Antibody Fv variants against an Actinomycetes DUF2249 protein

The antibody covers a surface of the Actinomycetes DUF2249 domain-containing protein where a helix lies beside a strand that runs into an acidic loop. All structures and effects described here come from comparing computer-predicted complexes, and none has been measured.

Target sequence: MKSQLPLNETPTQPHAGACGCHSQQAELPTLDARAIVPRLRHAAILGALESLTPGEAMGLIAPHNPVPLLQQIGDKYGDGVEVSYLSEDPWTLKFTRV

Starting antibody: VH: QVQLQESGPGLVKPSETLSLTCTVSGFTVSDDAWHWVRQAPGKGLEWLGVILPNGQTNYNTPFTSRLTISVDTSKNQFSLKLSSVTAADTAVYYCARQKDLSLDHWGQGTLVTVSS VL: EIVLTQSPDFQSVTPKEKVTITCRASQSIDWVLHWYQQKPDQSPKLLIKHAKTLESGIPSRFSGSGSGTDFTLTINSLEAEDAATYYCQQTFDKIRTFGQGTKLEIK

Co-folded model of the target and the binder:
């Protein structure tokens, strides 16, 4: 049974045959780091990012501005990952593999 | 070609509302965070506030009661309103785009003078 | 509020000289500090992000260093066009702040 992973807590709404939801963009798979124990967060986030192919993106909700993580992503990927902030309460970022 | 352009009245009377618009080209206004920064003549840069893609705003503490930043996605613009202005609000006003927390694109700036 | 204090406020400099500008934060901001250049009558321009990462298109004579509370912008061989005011900015906090600026003039 595959439905209970933390990654799948995205804001994605199921559209069982419905249409006309103009407020819904293409779903952004989002990892909520607040639900991951601290010692596992780094590996889980980097693993999720590594699973993306170029052109794909993911969201991250964090309990704090994740400055150390952003440095590591920059060191590992350089310009290959673009970072943007969607919200600062809670801290919510978008990572796009280029 | 990326461009940010401020527009609005250059002269505002004391106690009135200063209103500026930043027109964005080359980016989609709903995808990024957008800032207003000002600079009084001969002075340094002063951060005013930001609006995030989810509509959240953060305002510099002195401005929390007077400042409103908003987005118009249909025109690809974002705006500043600063109420109850005084001569101390005379400044060049810049709009700017946030990338990875830094401000990588800036408008040319527009001088707003608060005077009777 | 996180206060950024730059030093010096003003410096008269000779071309080809190495120039150092400092920015001190009132509390640790890790490395979430950016440097901007503002030439007379122009908009600010991003030079360095996250303490040390040079923005695309910026000459390699510019470099940044530091973390925590003490940060440095270095111009290794000053060019005449580098006469400008330089600002540091922290974005570690939701309430962003700028340093007061450092004005460089050519002798």
């Amino acid at each position: 049974m595959k439905s209970q992973l933390p990654l799948n807590e995205t804001p994605t709404q199921p559209h069982a045959g419905a249409c006309g939801c103009h407020s819904q963009q293409a779903e952004l798979p989002t990892l909520d780091a607040r639900a991951i124990v601290p010692r596992l967060r780094h590996a889980a986030i980097l693993g999720a990012l590594e699973s993306l192919t170029p052109g794909e993106a993911m969201g991250l909700i964090a309990p704090h501005n994740p400055v150390p993580l952003l440095q590591q992503i920059g060191d590992k990927y350089g310009d290959g990952v673009e970072v943007s902030y969607l919200s600062e309460d809670p801290w919510t970022l978008k990572f796009t593999r280029v | 070609q990326v461009q940010l352009q401020e527009s609005g009245p250059g002269l505002v009377k004391p106690s009135e509302t200063l209103s500026l618009t930043c027109t964005v080209s080359g980016f989609t206004v709903s995808d990024d965070a957008w800032h207003w920064v000002r600079q009084a003549p001969g002075k340094g840069l002063e951060w005013l506030g930001v609006i995030l893609p989810n509509g959240q705003t953060n305002y510099n503490t002195p401005f929390t009661s007077r400042l409103t930043i908003s987005v118009d996605t249909s025109k690809n613009q974002f705006s500043l309103k600063l109420s109850s202005v005084t001569a101390a609000d005379t400044a060049v006003y810049y709009c700017a785009r946030q990338k990875d927390l830094s401000l990588d694109h800036w408008g040319q700036g527009t001088l707003v003078t608060v005077s009777s | 509020e996180i206060v950024l204090t730059q030093s010096p406020d003003f410096q008269s400099v000779t071309p080809k000289e190495k120039v150092t500008i400092t920015c001190r934060a009132s509390q640790s901001i890790d490395w979430v500090l950016h440097w901007y250049q503002q030439k007379p009558d122009q908009s600010p321009k991003l030079l360095i992000k996250h303490a040390k990462t040079l923005e695309s298109g910026i000459p390699s004579r510019f470099s940044g260093s530091g973390s925590g509370t003490d940060f440095t912008l270095t111009i290794n061989s000053l060019e005449a066009e580098d006469a400008a005011t330089y600002y540091c900015q922290q974005t570690f906090d939701k309430i962003r702040t700028f340093g007061q600026g450092t004005k460089l003039e050519i002798k």

Numbering is sequential along each chain and follows no antibody scheme. Antibody residues are labelled heavy-chain or light-chain, and all others belong to the target.

At the start, CDR-H2 follows the target from Tyr85 to Asp89, while heavy-chain Leu101 rests on Tyr85. CDR-L1 covers the helix at Val67, Pro68 and Gln71, and CDR-L3 meets the loop at Glu88 and Trp91. Each step is compared with the baseline, the best design so far, and its edits carry forward only if it becomes the new baseline.

Step 1. With tyrosine in place of both light-chain Asp30 and light-chain Phe92, predicted affinity increases. The aspartate in CDR-L1 only grazes Val67, whereas its replacement lies against Val67 and Pro68, a nonpolar patch that probably suits a ring better than a carboxylate. In CDR-L3, a faint contact with Asn65 gives way to a backbone hydrogen bond there and packing on Val67. The pair enters the baseline.

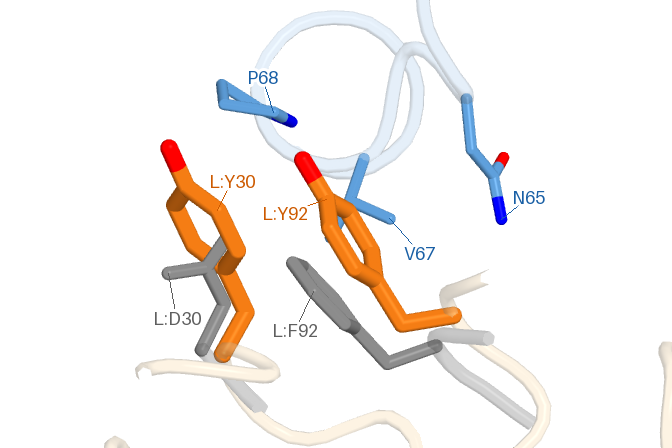
Tyrosine in place of light-chain Asp30 and Phe92, near target Asn65, Val67 and Pro68, with old side chains gray, new ones orange and target residues blue. Only one of the repeated predictions is pictured each time, with dashes for its possible hydrogen bonds; some don't hold up in repeat predictions, and the text doesn't count them.

Step 2. Lysine in place of heavy-chain Gln56, with tyrosine in place of heavy-chain Leu101, is expected to reduce affinity greatly. In the baseline, the glutamine bonds to the Glu88 backbone and touches Asp89, and the leucine meets Tyr85. The variant cannot be placed reliably on the target, so its contacts are unknown and neither edit can be singled out.

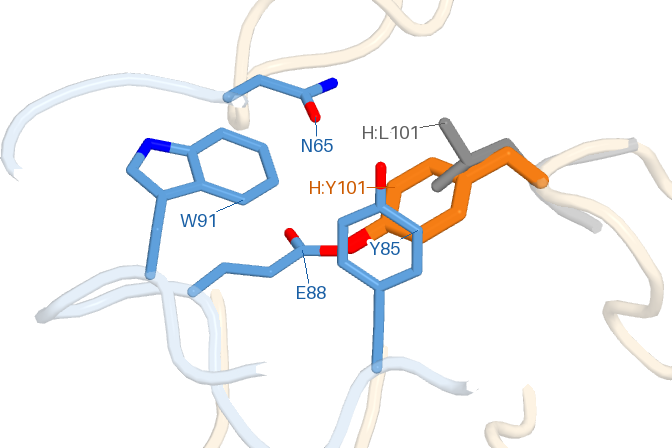
Tyrosine in place of heavy-chain Leu101, overlaid on the baseline pose near target Asn65, Tyr85, Glu88 and Trp91.

Step 3. Lysine in place of light-chain Arg96 makes predicted binding much stronger. Both CDR-L3 side chains form a salt bridge with Glu88, but heavy-chain Gln56 now regains packing on Glu88 and a hydrogen bond to the Asp89 backbone. The smaller charged group may let the loop settle better between the chains. This variant becomes the baseline.

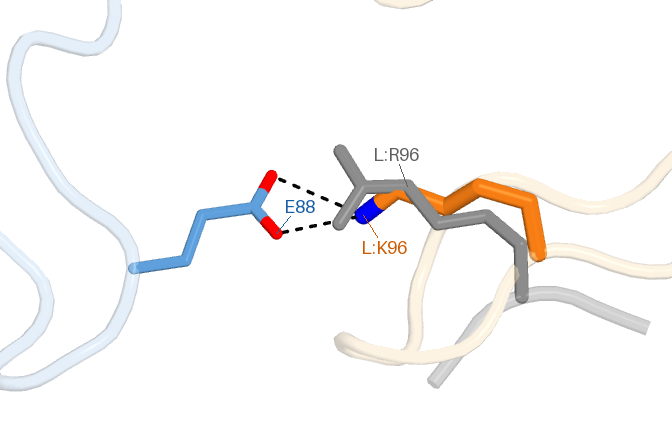
Lysine in place of light-chain Arg96, beside target Glu88.

Step 4. With methionine in place of heavy-chain Pro53, predicted affinity decreases sharply. Either residue sits against Leu86 from CDR-H2, so the contacts do not explain the loss.

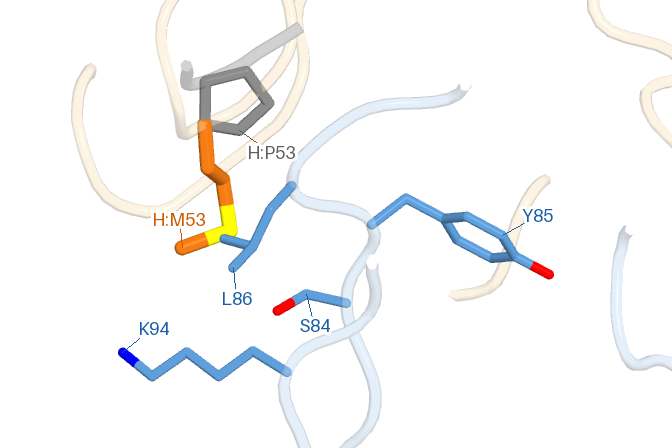
Methionine in place of heavy-chain Pro53, with target Ser84, Tyr85, Leu86 and Lys94.

Step 5. Arginine in place of heavy-chain Asn58 gives much weaker predicted binding. The CDR-H2 asparagine hydrogen-bonds to Glu88, while arginine only skims Glu88 and Asp89. Light-chain Trp31 gains contact with Leu70, but apparently neither that nor added positive charge makes up for a short, well-placed polar group.

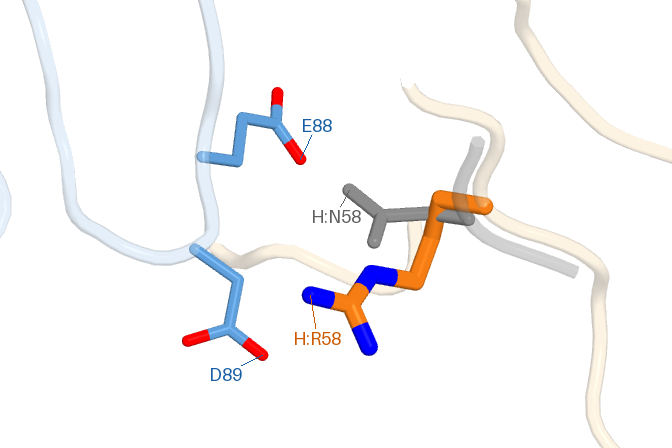
Arginine in place of heavy-chain Asn58, near target Glu88 and Asp89.

Step 6. Isoleucine in place of both heavy-chain Pro53 and light-chain Tyr30 is expected to reduce affinity. The former position still meets Leu86, and the latter Val67 and Pro68. Heavy-chain Gln56 shifts its packing from Glu88 to Ser87, which may contribute, though the cost of each edit is unresolved.

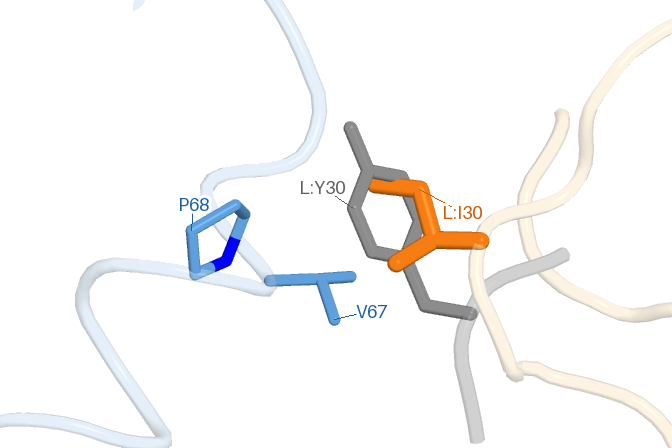
Isoleucine in place of light-chain Tyr30, beside target Val67 and Pro68.

Step 7. With proline in place of heavy-chain Ala33 and glycine in place of heavy-chain Asp100, predicted binding is stronger. The CDR-H1 proline brushes Tyr85, where alanine has no steady contact. The CDR-H3 glycine lightly touches Val83, as aspartate does, and also Tyr85. The benefit may be indirect: heavy-chain Leu52 gains Tyr85 and light-chain Trp31 gains Leu70, although light-chain Tyr92 loses its packing on Asn65. Both edits join the baseline.

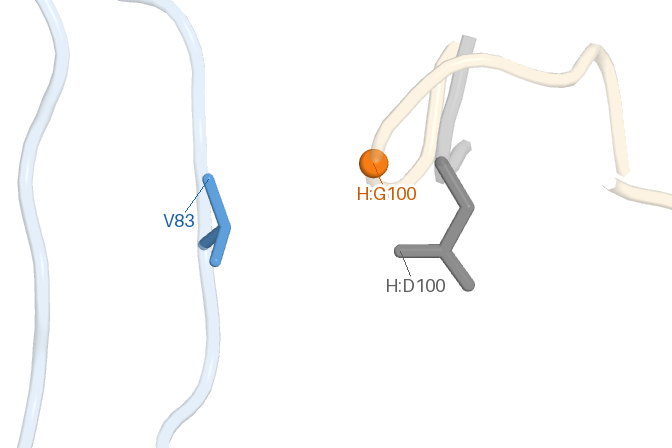
Glycine in place of heavy-chain Asp100, near target Val83.

Step 8. Glycine in place of heavy-chain Pro53 leaves predicted affinity about the same. Packing on Leu86 gives way to backbone hydrogen bonds with Tyr85 and Leu86, and heavy-chain Asp31 gains a hydrogen bond to Ser84 and a salt bridge with target Lys94. Losses seem to offset this, as heavy-chain Asn54 gives up its bond to Ser87 and heavy-chain Gln56 moves its packing from Glu88 to Ser87.

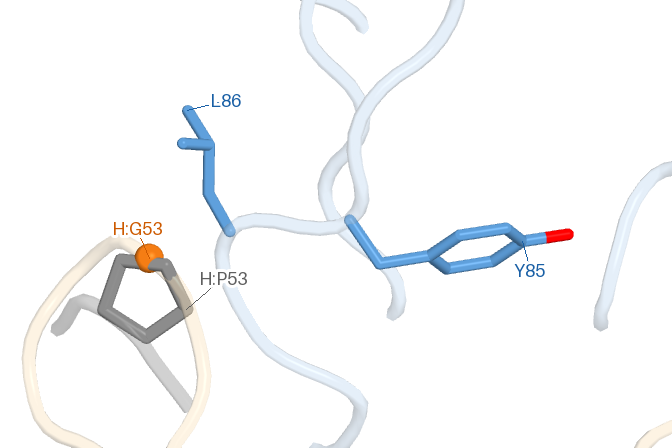
Glycine in place of heavy-chain Pro53, beside target Tyr85 and Leu86.

Step 9. With serine in place of both heavy-chain Asn54 and light-chain Asp93, predicted binding is essentially unchanged. The heavy-chain serine keeps the backbone pairing with Leu86 and trades the Ser87 contacts for a further bond to the Leu86 backbone. The light-chain position hardly reaches Trp91 with either side chain, which may explain its tolerance.

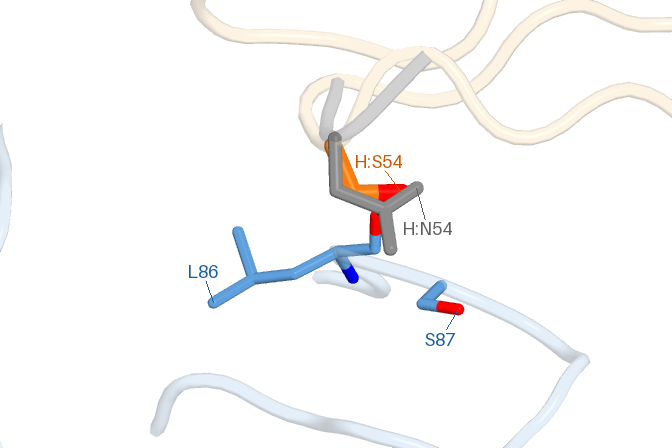
Serine in place of heavy-chain Asn54, with target Leu86 and Ser87.

Step 10. Phenylalanine in place of heavy-chain Leu52 has little effect on predicted affinity. Both lie along the stretch from Tyr85 to Glu88, suggesting that either nonpolar shape serves.

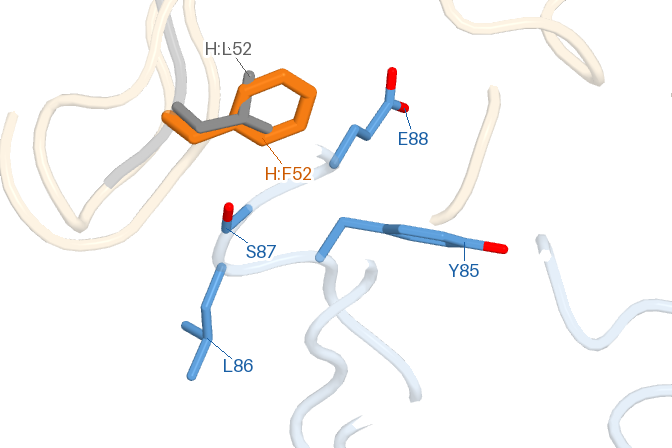
Phenylalanine in place of heavy-chain Leu52, along target Tyr85, Leu86, Ser87 and Glu88.

Step 11. With arginine in place of heavy-chain Gln56 and tryptophan in place of light-chain Tyr30, predicted affinity decreases. Tryptophan preserves the contacts with Val67 and Pro68. Arginine loses the glutamine's bonds to the Glu88 and Asp89 backbone and merely grazes Ser87 and Asp89, while heavy-chain Leu52 parts from Tyr85. The heavy-chain losses are a plausible cause, but the edits are not tested apart.

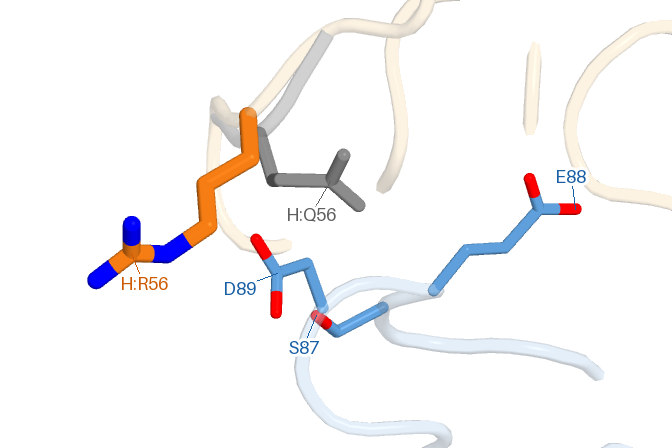
Arginine in place of heavy-chain Gln56, near target Ser87, Glu88 and Asp89.

Step 12. Phenylalanine in place of heavy-chain Pro33, with tyrosine in place of light-chain Lys94, makes predicted binding far weaker. Phenylalanine reaches Tyr85 and Glu88, where proline only brushes Tyr85. Tyrosine still touches Glu88 but lacks the lysine's bond to that backbone, its Asp89 salt bridge and its Trp91 contact. The antibody shifts, and heavy-chain Leu52 loses Tyr85, Leu86 and Glu88, perhaps because the added rings crowd the interface.

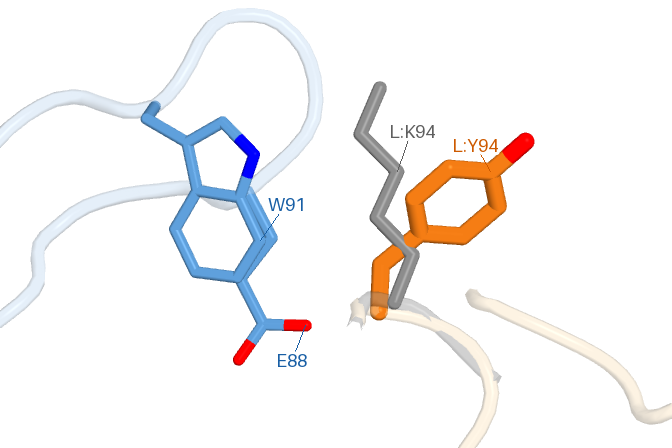
Tyrosine in place of light-chain Lys94, near target Glu88 and Trp91, with the baseline antibody overlaid on the new pose.

Step 13. Aspartate in place of light-chain Tyr30 is expected to reduce affinity. Contact with Val67 survives, but Pro68 is lost. This isolates part of step 1 and suggests that the tyrosine helps by covering the helix.

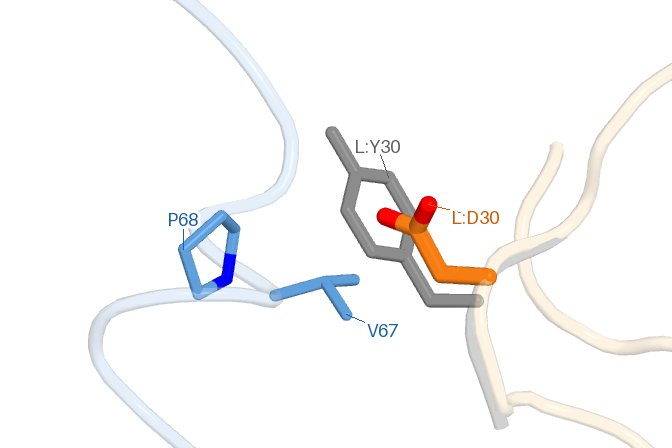
Aspartate in place of light-chain Tyr30, beside target Val67 and Pro68.

Step 14. With arginine in place of both heavy-chain Gln56 and light-chain Lys96, predicted affinity decreases steeply. The light-chain salt bridge with Glu88 persists, but of the glutamine's contacts only the bond to the Asp89 backbone remains. Step 3 suggests that the light-chain reversal accounts for at least part of the loss.

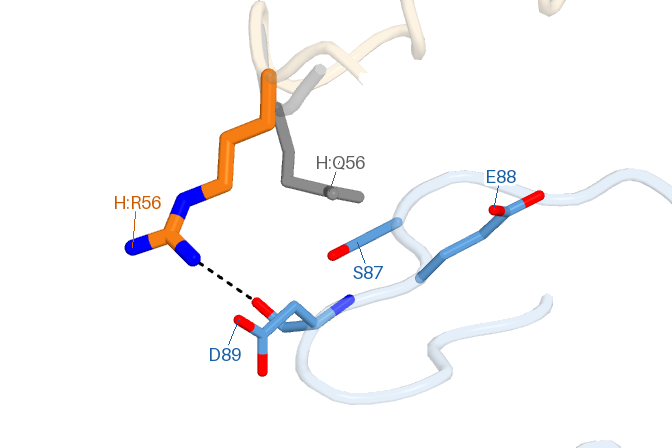
Arginine in place of heavy-chain Gln56, with target Ser87, Glu88 and Asp89.

Step 15. Asparagine in place of heavy-chain Gln56, with arginine in place of light-chain Tyr30, leaves predicted binding about level. The shorter amide loses Asp89 and now lies against Ser87, yet still bonds to the Glu88 backbone. Arginine covers Val67 and Pro68 as tyrosine does, presumably with its hydrocarbon stem.

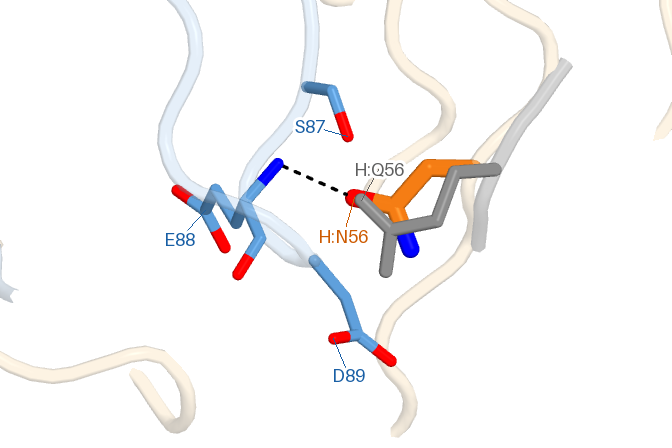
Asparagine in place of heavy-chain Gln56, near target Ser87, Glu88 and Asp89.

Step 16. With phenylalanine in place of light-chain Tyr92, predicted affinity holds roughly steady. The backbone bond to Asn65 and the Val67 contact both remain. The hydroxyl thus seems dispensable, pointing to light-chain Tyr30 as the main contributor in step 1.

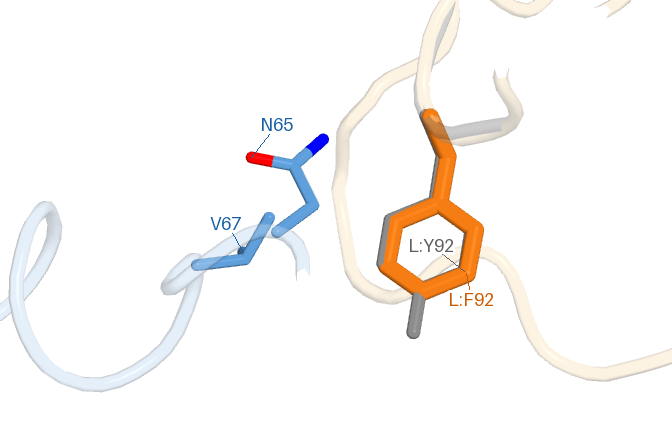
Phenylalanine in place of light-chain Tyr92, beside target Asn65 and Val67.

Step 17. Tyrosine in place of both heavy-chain Leu52 and heavy-chain Leu101 makes predicted binding weaker. The CDR-H2 tyrosine keeps the leucine's contacts and adds a hydrogen bond to Glu88, against which heavy-chain Asn58 now also packs. The CDR-H3 tyrosine extends beyond Tyr85 to Leu70 and Val83. These added contacts leave the decline unexplained.

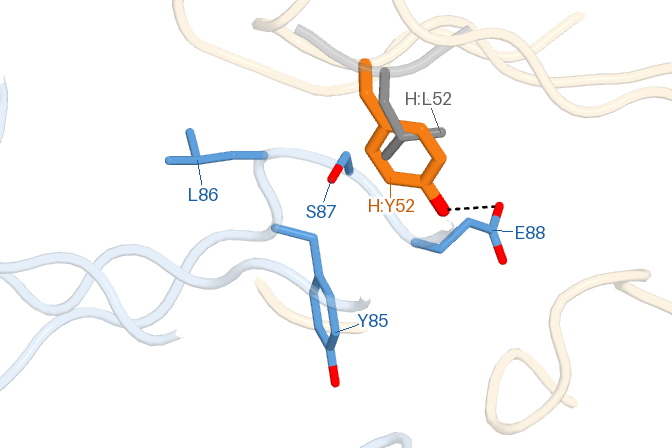
Tyrosine in place of heavy-chain Leu52, along target Tyr85, Leu86, Ser87 and Glu88.

The best design overall is the baseline set in step 7, carrying heavy-chain Pro33 and Gly100 and light-chain Tyr30, Tyr92 and Lys96. Its interface is modelled with confidence, and its predicted binding is much stronger than that of the starting antibody.

Final antibody: VH: QVQLQESGPGLVKPSETLSLTCTVSGFTVSDDPWHWVRQAPGKGLEWLGVILPNGQTNYNTPFTSRLTISVDTSKNQFSLKLSSVTAADTAVYYCARQKGLSLDHWGQGTLVTVSS VL: EIVLTQSPDFQSVTPKEKVTITCRASQSIYWVLHWYQQKPDQSPKLLIKHAKTLESGIPSRFSGSGSGTDFTLTINSLEAEDAATYYCQQTYDKIKTFGQGTKLEIK

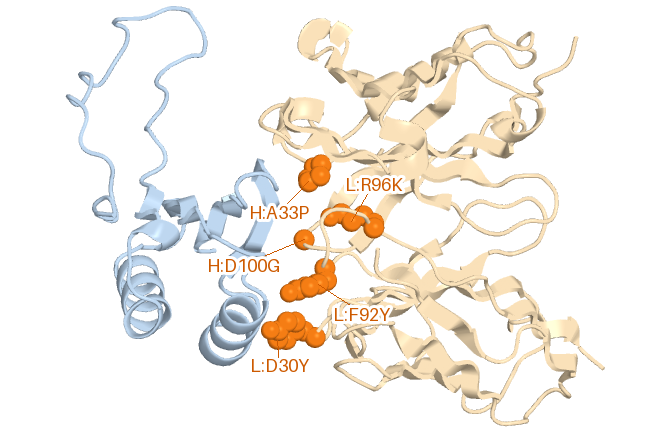
The whole final complex, with the target pale blue, the antibody pale orange and side chains that differ from the start as orange spheres.

At the acidic loop, the predictions favor precisely placed polar groups. These are lysine rather than arginine at light-chain 96 for Glu88, lysine at light-chain 94 for Glu88, Asp89 and Trp91, asparagine at heavy-chain 58, and an amide at heavy-chain 56 that reaches the Glu88 backbone. Positive charge alone is not enough, since every variant with arginine or lysine at heavy-chain 56 or 58 has weaker predicted binding, although only position 58 is tested alone.

Along the strand, they favor leucine or phenylalanine at heavy-chain 52, proline or glycine rather than methionine at heavy-chain 53, and a small polar residue at heavy-chain 54 whose backbone pairs with Leu86. Heavy-chain Pro33 and Gly100 are favored as a pair, with heavy-chain Leu101 against Tyr85. Combined edits suggest avoiding isoleucine at heavy-chain 53 and aromatic rings at heavy-chain 33, heavy-chain 101 and light-chain 94.

On the helix, light-chain Trp31 and Val32 supply contacts but are never varied, and either tyrosine or phenylalanine serves at light-chain 92. At light-chain 30, the predictions favor a side chain that spans Val67 and Pro68, such as tyrosine, over a short acidic one.